User: What chemical problem does this site on the DUF3067 domain-containing protein from Cyanobacteriota pose for an 80-residue minibinder?

Target: MTGKELHQLLLDRWGYSYGLQLRRTQGKIFLQIMWKYLEQASFPMDEGEYFSHLDEVASYLVALGAAEAIAQTIRETREKPRLGKAVSIPIELGARASEWFPD

Starting binder: SKKERAMAAIIAARRLMLPVITNPLNSRNMKKKIRIYKKAIAAGDKVIKKVGPNKSDSYKDFLALYNVFKAQLKKLLAKQ

Folding the sequences together gives this model.
């Protein structure tokens, strides 16, 4: 998965270039698909920054072994990013999840 | 044992790297972003020196993330 492929998933599913971030909360990691998007004037990144950020996030998803599961969840989810409510997709770390978090 | 200490070092480095990927060098401050990547890479360098090469899945997971950090820093430095 590249940033370009991740972007195409967003376009295919919702038609907008939404902001993305990885978040940790309560001992879990989520991919958050934010409601602000590149095509709107208030978006805080320029196009170059946005695609560099997507490539970075995609690289992390690959390194975490989560890329295909995330792609499938984006295709299947009934949720849409909307003002004040991101789509939050948990990242499954598998049987070795304890290796990622402090004891 | 030697194997247990190697595993603990690999896991500790991965845990130091997790905050980098889950926050906030979403900051537009490129200097701060470079500094944080350099710190994470330096921690990873110590692990590689002490326990590499290593065939465990935990080391492979660490190395995958370490290599992403190196690639990202290279991109950031090229923009300066």
């Amino acid at each position: 998965m590249t940033g370009k492929e991740l972007h195409q998933l967003l376009l295919d599913r919702w038609g907008y270039s939404y902001g993305l971030q990885l978040r940790r909360t309560q001992g879990k990691i989520f991919l958050q698909i934010m409601w602000k998007y590149l095509e709107q004037a208030s978006f805080p990144m320029d196009e170059g920054e946005y695609f560099s950020h997507l490539d970075e996030v995609a690289s992390y998803l690959v390194a975490l072994g989560a890329a295909e599961a995330i792609a499938q969840t984006i295709r299947e989810t009934r949720e849409k990013p909307r003002l004040g409510k991101a789509v939050s997709i948990p990242i499954e770390l598998g049987a070795r999840a304890s290796e990622w978090f402090p004891d | 044992s030697k194997k247990e200490r190697a595993m603990a070092a690999i896991i500790a480095a991965r845990r130091l790297m997790l905050p980098v990927i889950t926050n906030p060098l979403n900051s537009r401050n490129m200097k701060k972003k470079i500094r944080i990547y350099k710190k994470a890479i330096a921690a990873g360098d110590k692990v590689i020196k002490k326990v590499g090469p290593n065939k465990s899945d935990s080391y492979k997971d660490f190395l995958a993330l370490y290599n992403v950090f190196k690639a990202q820093l290279k991109k950031l430095l090229a923009k300066q």

Expert: The site mixes aromatic and charged side chains, so a binder has to cover nonpolar surface while accommodating the charges beside it. The target's Y60 lies near the acidic D55 and E56, while its W100 and F101 lie near the oppositely charged R96 and E99. The binder approaches mainly with helices 1 and 3. All structures and binding changes here are computed, not measured.

Each design is compared with the parent, the best design so far, and a swap carries forward only if it improves on that parent.

User: What does Q72K do? In binder helix 3, Q72 rests against the target's E56.

Expert: The design is predicted to bind far more weakly, so the starting binder remains the parent. K72 still touches E56 and adds a salt bridge to target D55. That looks favorable, and the contacts do not explain the loss.

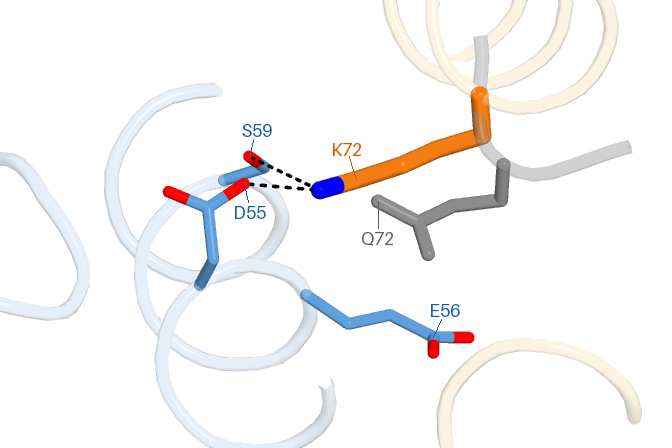
Q72K is shown near target D55, E56 and S59, with the old side chain gray, the new one orange and target residues blue. Throughout, dashed lines are the polar contacts of just the one model drawn; a bond that most other predictions lack is treated as absent in the text.

User: And R14A, in helix 1? The arginine forms a salt bridge with target E99, leans on W100 and sits near the like charge of R96.

Expert: It underperforms in silico. A14 still touches target W100, but the salt bridge goes, and binder L18 loses contact with target R24 and I29. These losses probably outweigh any relief from repulsion by R96.

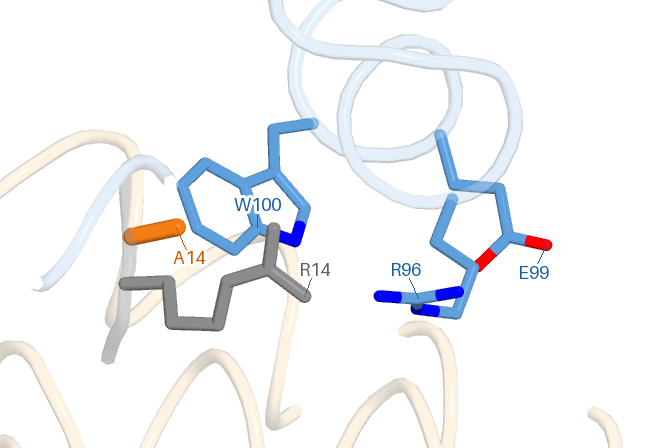
R14A is shown beside target R96, E99 and W100.

User: K79, at the end of helix 3, hydrogen-bonds to target S52. What about K79I?

Expert: Predicted binding is essentially unchanged. I79 has no lasting target contact, and binder L65 trades target Y60 for A63. The hydrogen bond at this edge seems to contribute little.

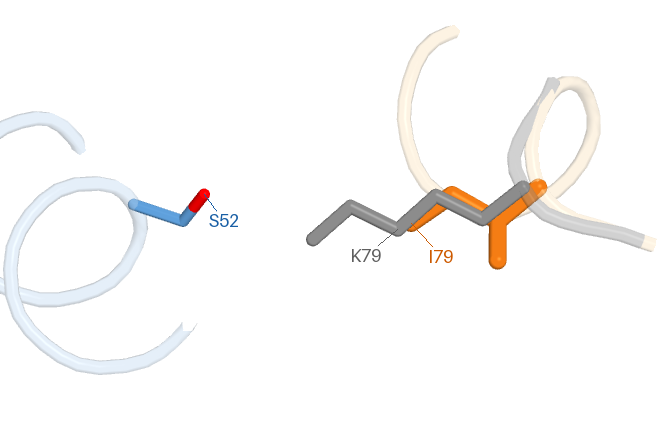
K79I appears with target S52.

User: How does R14K fare, replacing the arginine that meets target E99 and W100 near R96?

Expert: It outperforms the parent by a wide margin in silico and takes its place. K14 keeps the salt bridge and the W100 contact, is still near R96, and now also lies against E99. Elsewhere, binder D57 gains a salt bridge to target R96, binder D61 reaches target W100, and binder I21 reaches target I29. Lysine may preserve the charge pairing that alanine loses while leaving its neighbors more room than arginine's broad guanidinium group does.

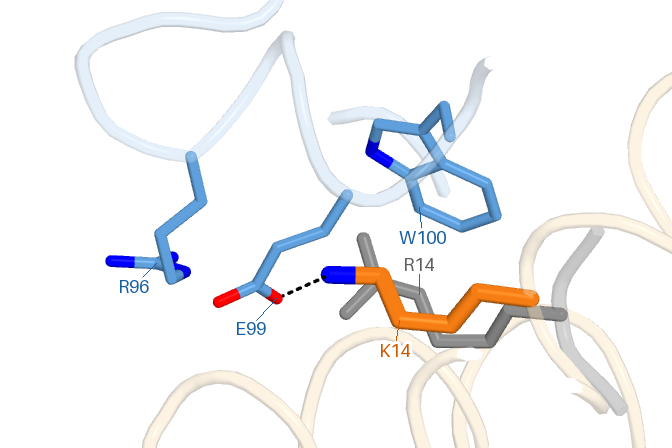
R14K is drawn with target R96, E99 and W100.

User: L25, in helix 1, has no steady contact with the target. What happens with L25S?

Expert: The modelled interface holds level, and the R14K parent stays. Serine finds no partner either, which may explain the indifference. Binder I21 loses its contact with target I29 at no evident cost.

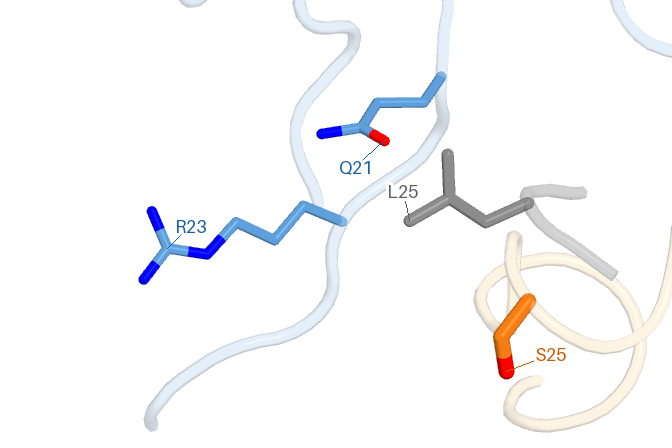
L25S is shown with target Q21 and R23.

User: F69, in helix 3, lies against target Y60. What does F69N give?

Expert: A poorer predicted binder. N69 hydrogen-bonds to Y60, but that probably cannot replace a broad nonpolar contact between rings, especially as an amide must shed water to make the bond. Among other shifts, binder R15 loses a salt bridge to target D103.

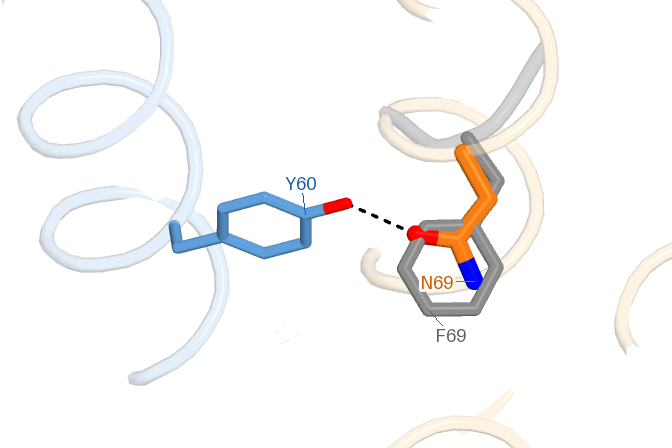
F69N appears beside target Y60.

User: What about K75R? This helix 3 lysine forms a salt bridge with target D55.

Expert: The design is predicted to bind about as tightly as the parent. R75 loses the bridge and only grazes target S52 and E56, suggesting that this charge pair is dispensable.

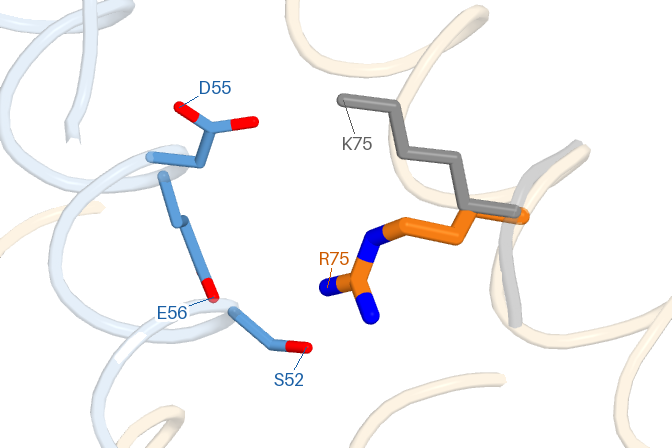
K75R is drawn with target S52, D55 and E56.

User: In the parent's helix 1, R15 hydrogen-bonds to the target backbone at S98, E99 and F101, touches W100, F101 and P102, and pairs with D103. What does R15Y do?

Expert: The modelled interface deteriorates sharply. Y15 keeps the F101 and P102 contacts and hydrogen-bonds to target R24, but gives up the backbone bonds, W100 and D103. Binder K14 also exchanges its salt bridge with target E99 for a backbone hydrogen bond. The new contacts apparently fail to make up for the disrupted polar network.

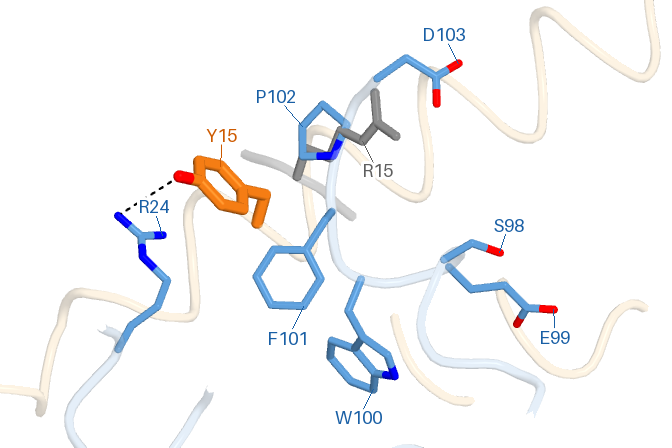
R15Y is shown with target R24 and the stretch from S98 to D103.

User: And P24V? This helix 1 proline makes no persistent target contact.

Expert: Predicted binding is improved, and the new parent carries both R14K and P24V. V24 itself only brushes target E56 and Y60. However, binder L25 now meets target L22 and H53, and binder M17 meets target W100, while binder R15 loses W100 and its backbone bonds to target S98 and E99. Proline lacks the backbone NH that a helix uses for hydrogen bonding, so replacing it may let helix 1 seat its neighboring side chains better.

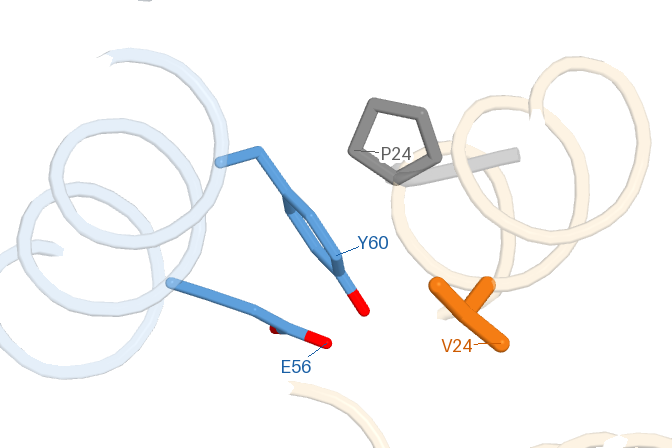
P24V is shown near target E56 and Y60, with the old binder laid onto the new pose.

User: With M17 in helix 1 now touching target W100, what comes of M17Q?

Expert: It performs on a par with the parent in silico. Q17 only skims W100, while binder R15 picks up target W100 and P102 and binder L18 loses target I29. These shifts may offset one another.

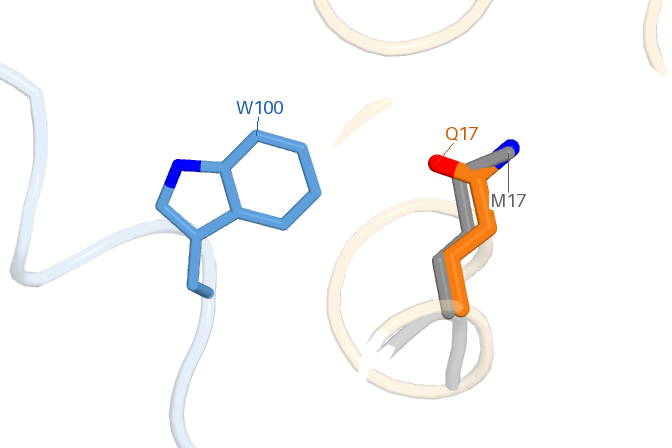
M17Q appears beside target W100.

User: Binder T22, in helix 1, touches target L22 and R24 and hydrogen-bonds to the latter. What about T22Q?

Expert: Predicted binding stays about the same. Q22 gives up the packing and hydrogen-bonds to the backbone of R24, apparently an even exchange.

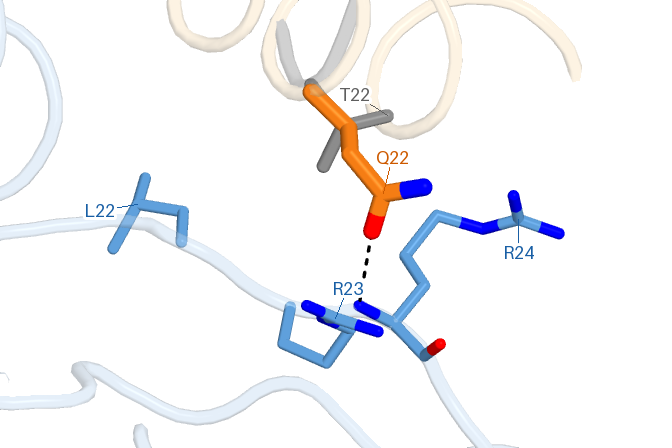
Binder swap T22Q is drawn with target L22, R23 and R24.

User: How does Q72E fare, where the glutamine rests against target E56?

Expert: It is neither a better nor a poorer predicted binder. E72 keeps that contact despite the like charges. Water may screen the repulsion, though the contacts do not explain why glutamate is tolerated here and lysine is not.

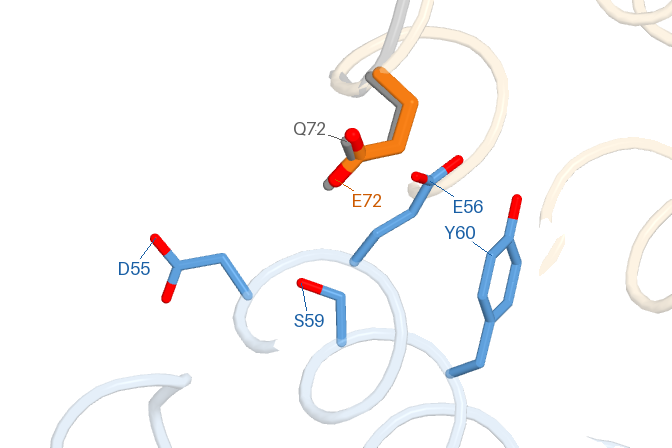
Q72E is shown with target D55, E56, S59 and Y60.

User: I21, in helix 1, contacts target Y60. What does I21L change?

Expert: The modelled interface is about as good as before. L21 keeps the Y60 contact, and binder L25 and Y37 also settle against that ring. Either aliphatic isomer seems to serve.

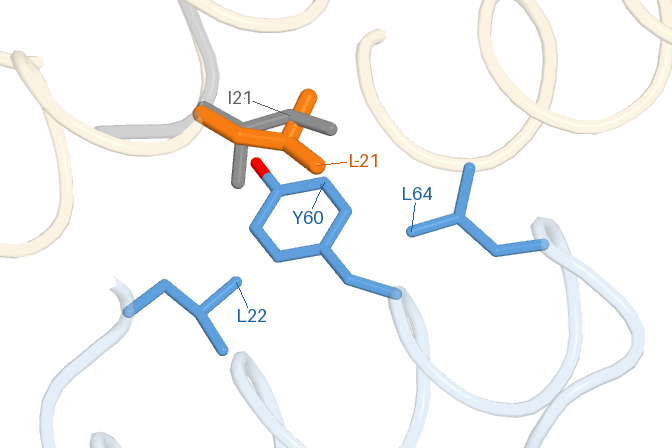
I21L appears with target L22, Y60 and L64.

User: And I11K? In helix 1, I11 lies alongside target E99.

Expert: The design matches the parent in silico. K11 retains the contact and adds a salt bridge to E99. That carboxylate already pairs with binder K14, so another cation may have little to add.

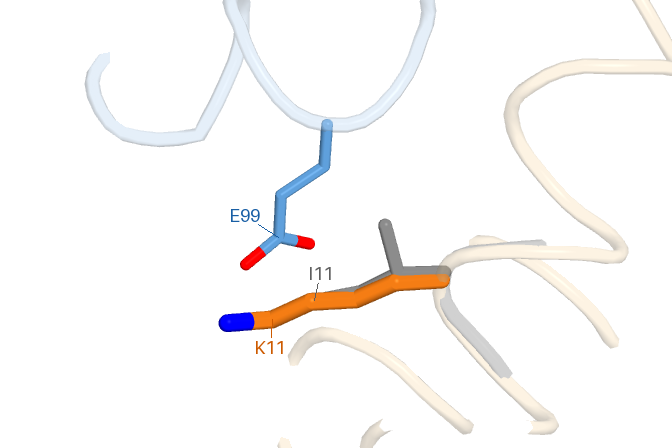
I11K is drawn beside target E99.

User: What happens with T22I, given the threonine's contact with target L22 and hydrogen bond to target R24?

Expert: Predicted binding is effectively unchanged. I22 lies against target L22, R23 and R24 without the hydrogen bond. Together with T22Q, this suggests that the position accepts polar or nonpolar contact.

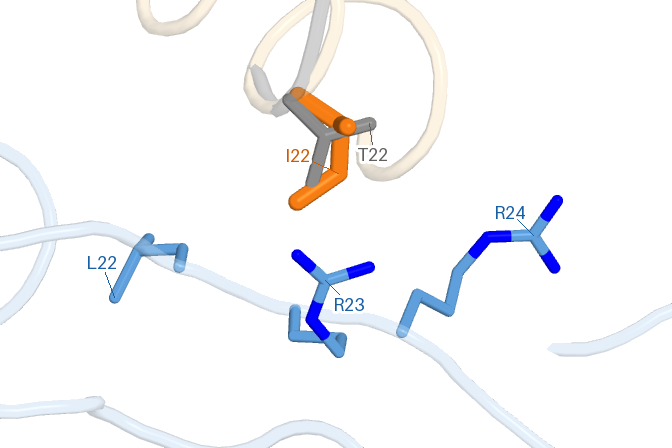
Binder swap T22I is shown with target L22, R23 and R24.

User: In the current parent, R15 touches only target F101. What does R15W do?

Expert: It gives a comparable predicted binder. W15 hydrogen-bonds to the target backbone at E99 and F101 and lies against W100, F101 and P102. It may escape tyrosine's penalty because it engages that backbone, but the parents also differ, and this arginine has less to lose.

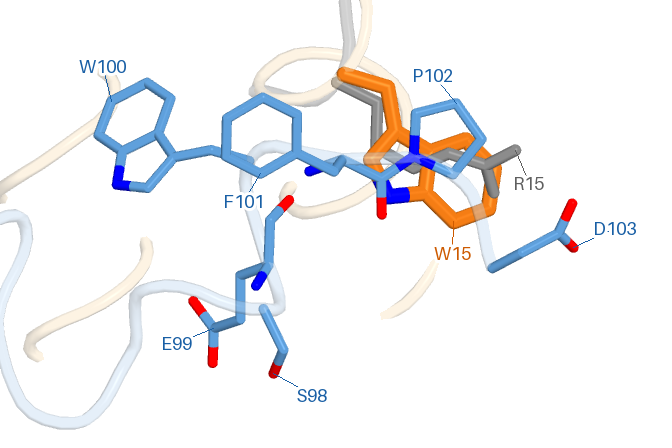
R15W appears with target residues S98 through D103.

User: S58, in helix 3, hydrogen-bonds to target E99. What about S58T?

Expert: The modelled interface neither improves nor deteriorates. T58 keeps the bond and adds packing against E99, while binder K14 loses its own packing there. The retained hydroxyl probably does the same job.

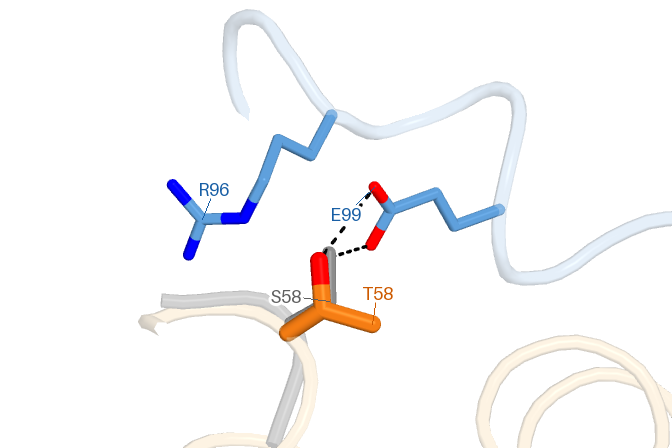
S58T is drawn with target R96 and E99.

User: And Q72M, again replacing the glutamine next to target E56?

Expert: Predicted binding is much the same, so the parent stays. M72 touches E56, and binder K75 loses its salt bridge to target D55, which again appears expendable. Position 72 does not seem to need a polar side chain.

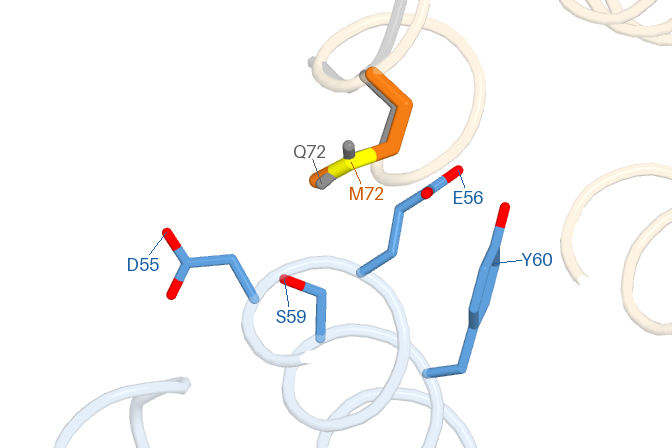
Q72M is shown near target D55, E56, S59 and Y60.

User: Which design ranks best overall?

Expert: The one carrying R14K and P24V, which is predicted to bind far more tightly than the starting binder and has a confidently modelled interface.

Its sequence: SKKERAMAAIIAAKRLMLPVITNVLNSRNMKKKIRIYKKAIAAGDKVIKKVGPNKSDSYKDFLALYNVFKAQLKKLLAKQ

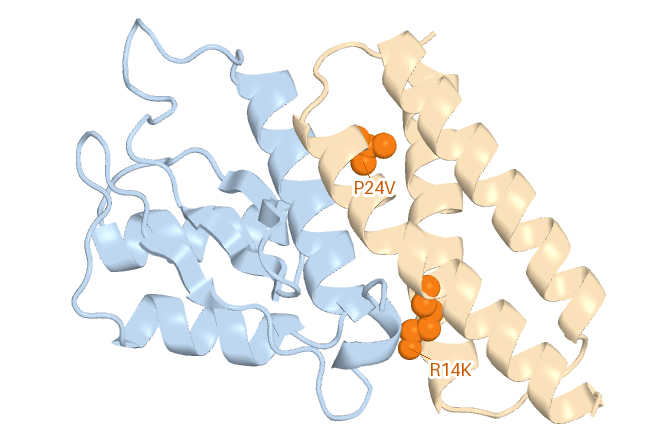
The whole complex shows the target in pale blue and the binder in pale orange, with the side chains from R14K and P24V as orange spheres.

User: What does this target want from a binder?

Expert: The predictions favor nonpolar cover for its aromatic residues. Binder I21, L65, V68 and F69 surround target Y60, while binder M17, L18 and L65 meet target W100. Phenylalanine is preferred to asparagine at 69, whereas 21 accepts leucine and 17 accepts glutamine. The roles of L18, L65 and V68 rest on modelled contacts alone.

Beside that core, the predictions favor lysine at binder position 14, ahead of arginine and then alanine, pairing with target E99 and touching W100. They also favor valine over proline at binder position 24, probably because it helps bring L25 onto the target. Binder D57 and D61 pair with target R96, and binder K33 and Y37 engage target E56, though no swap tests them.

The swaps to avoid are alanine at 14, asparagine at 69, lysine at 72 and tyrosine at 15, at least where R15 holds the target backbone. Binder positions 11, 22, 58, 75 and 79 tolerate the alternatives tried. An extra salt bridge or hydrogen bond is no guarantee of tighter predicted binding, and the favored swaps are accompanied by new contacts elsewhere along the interface.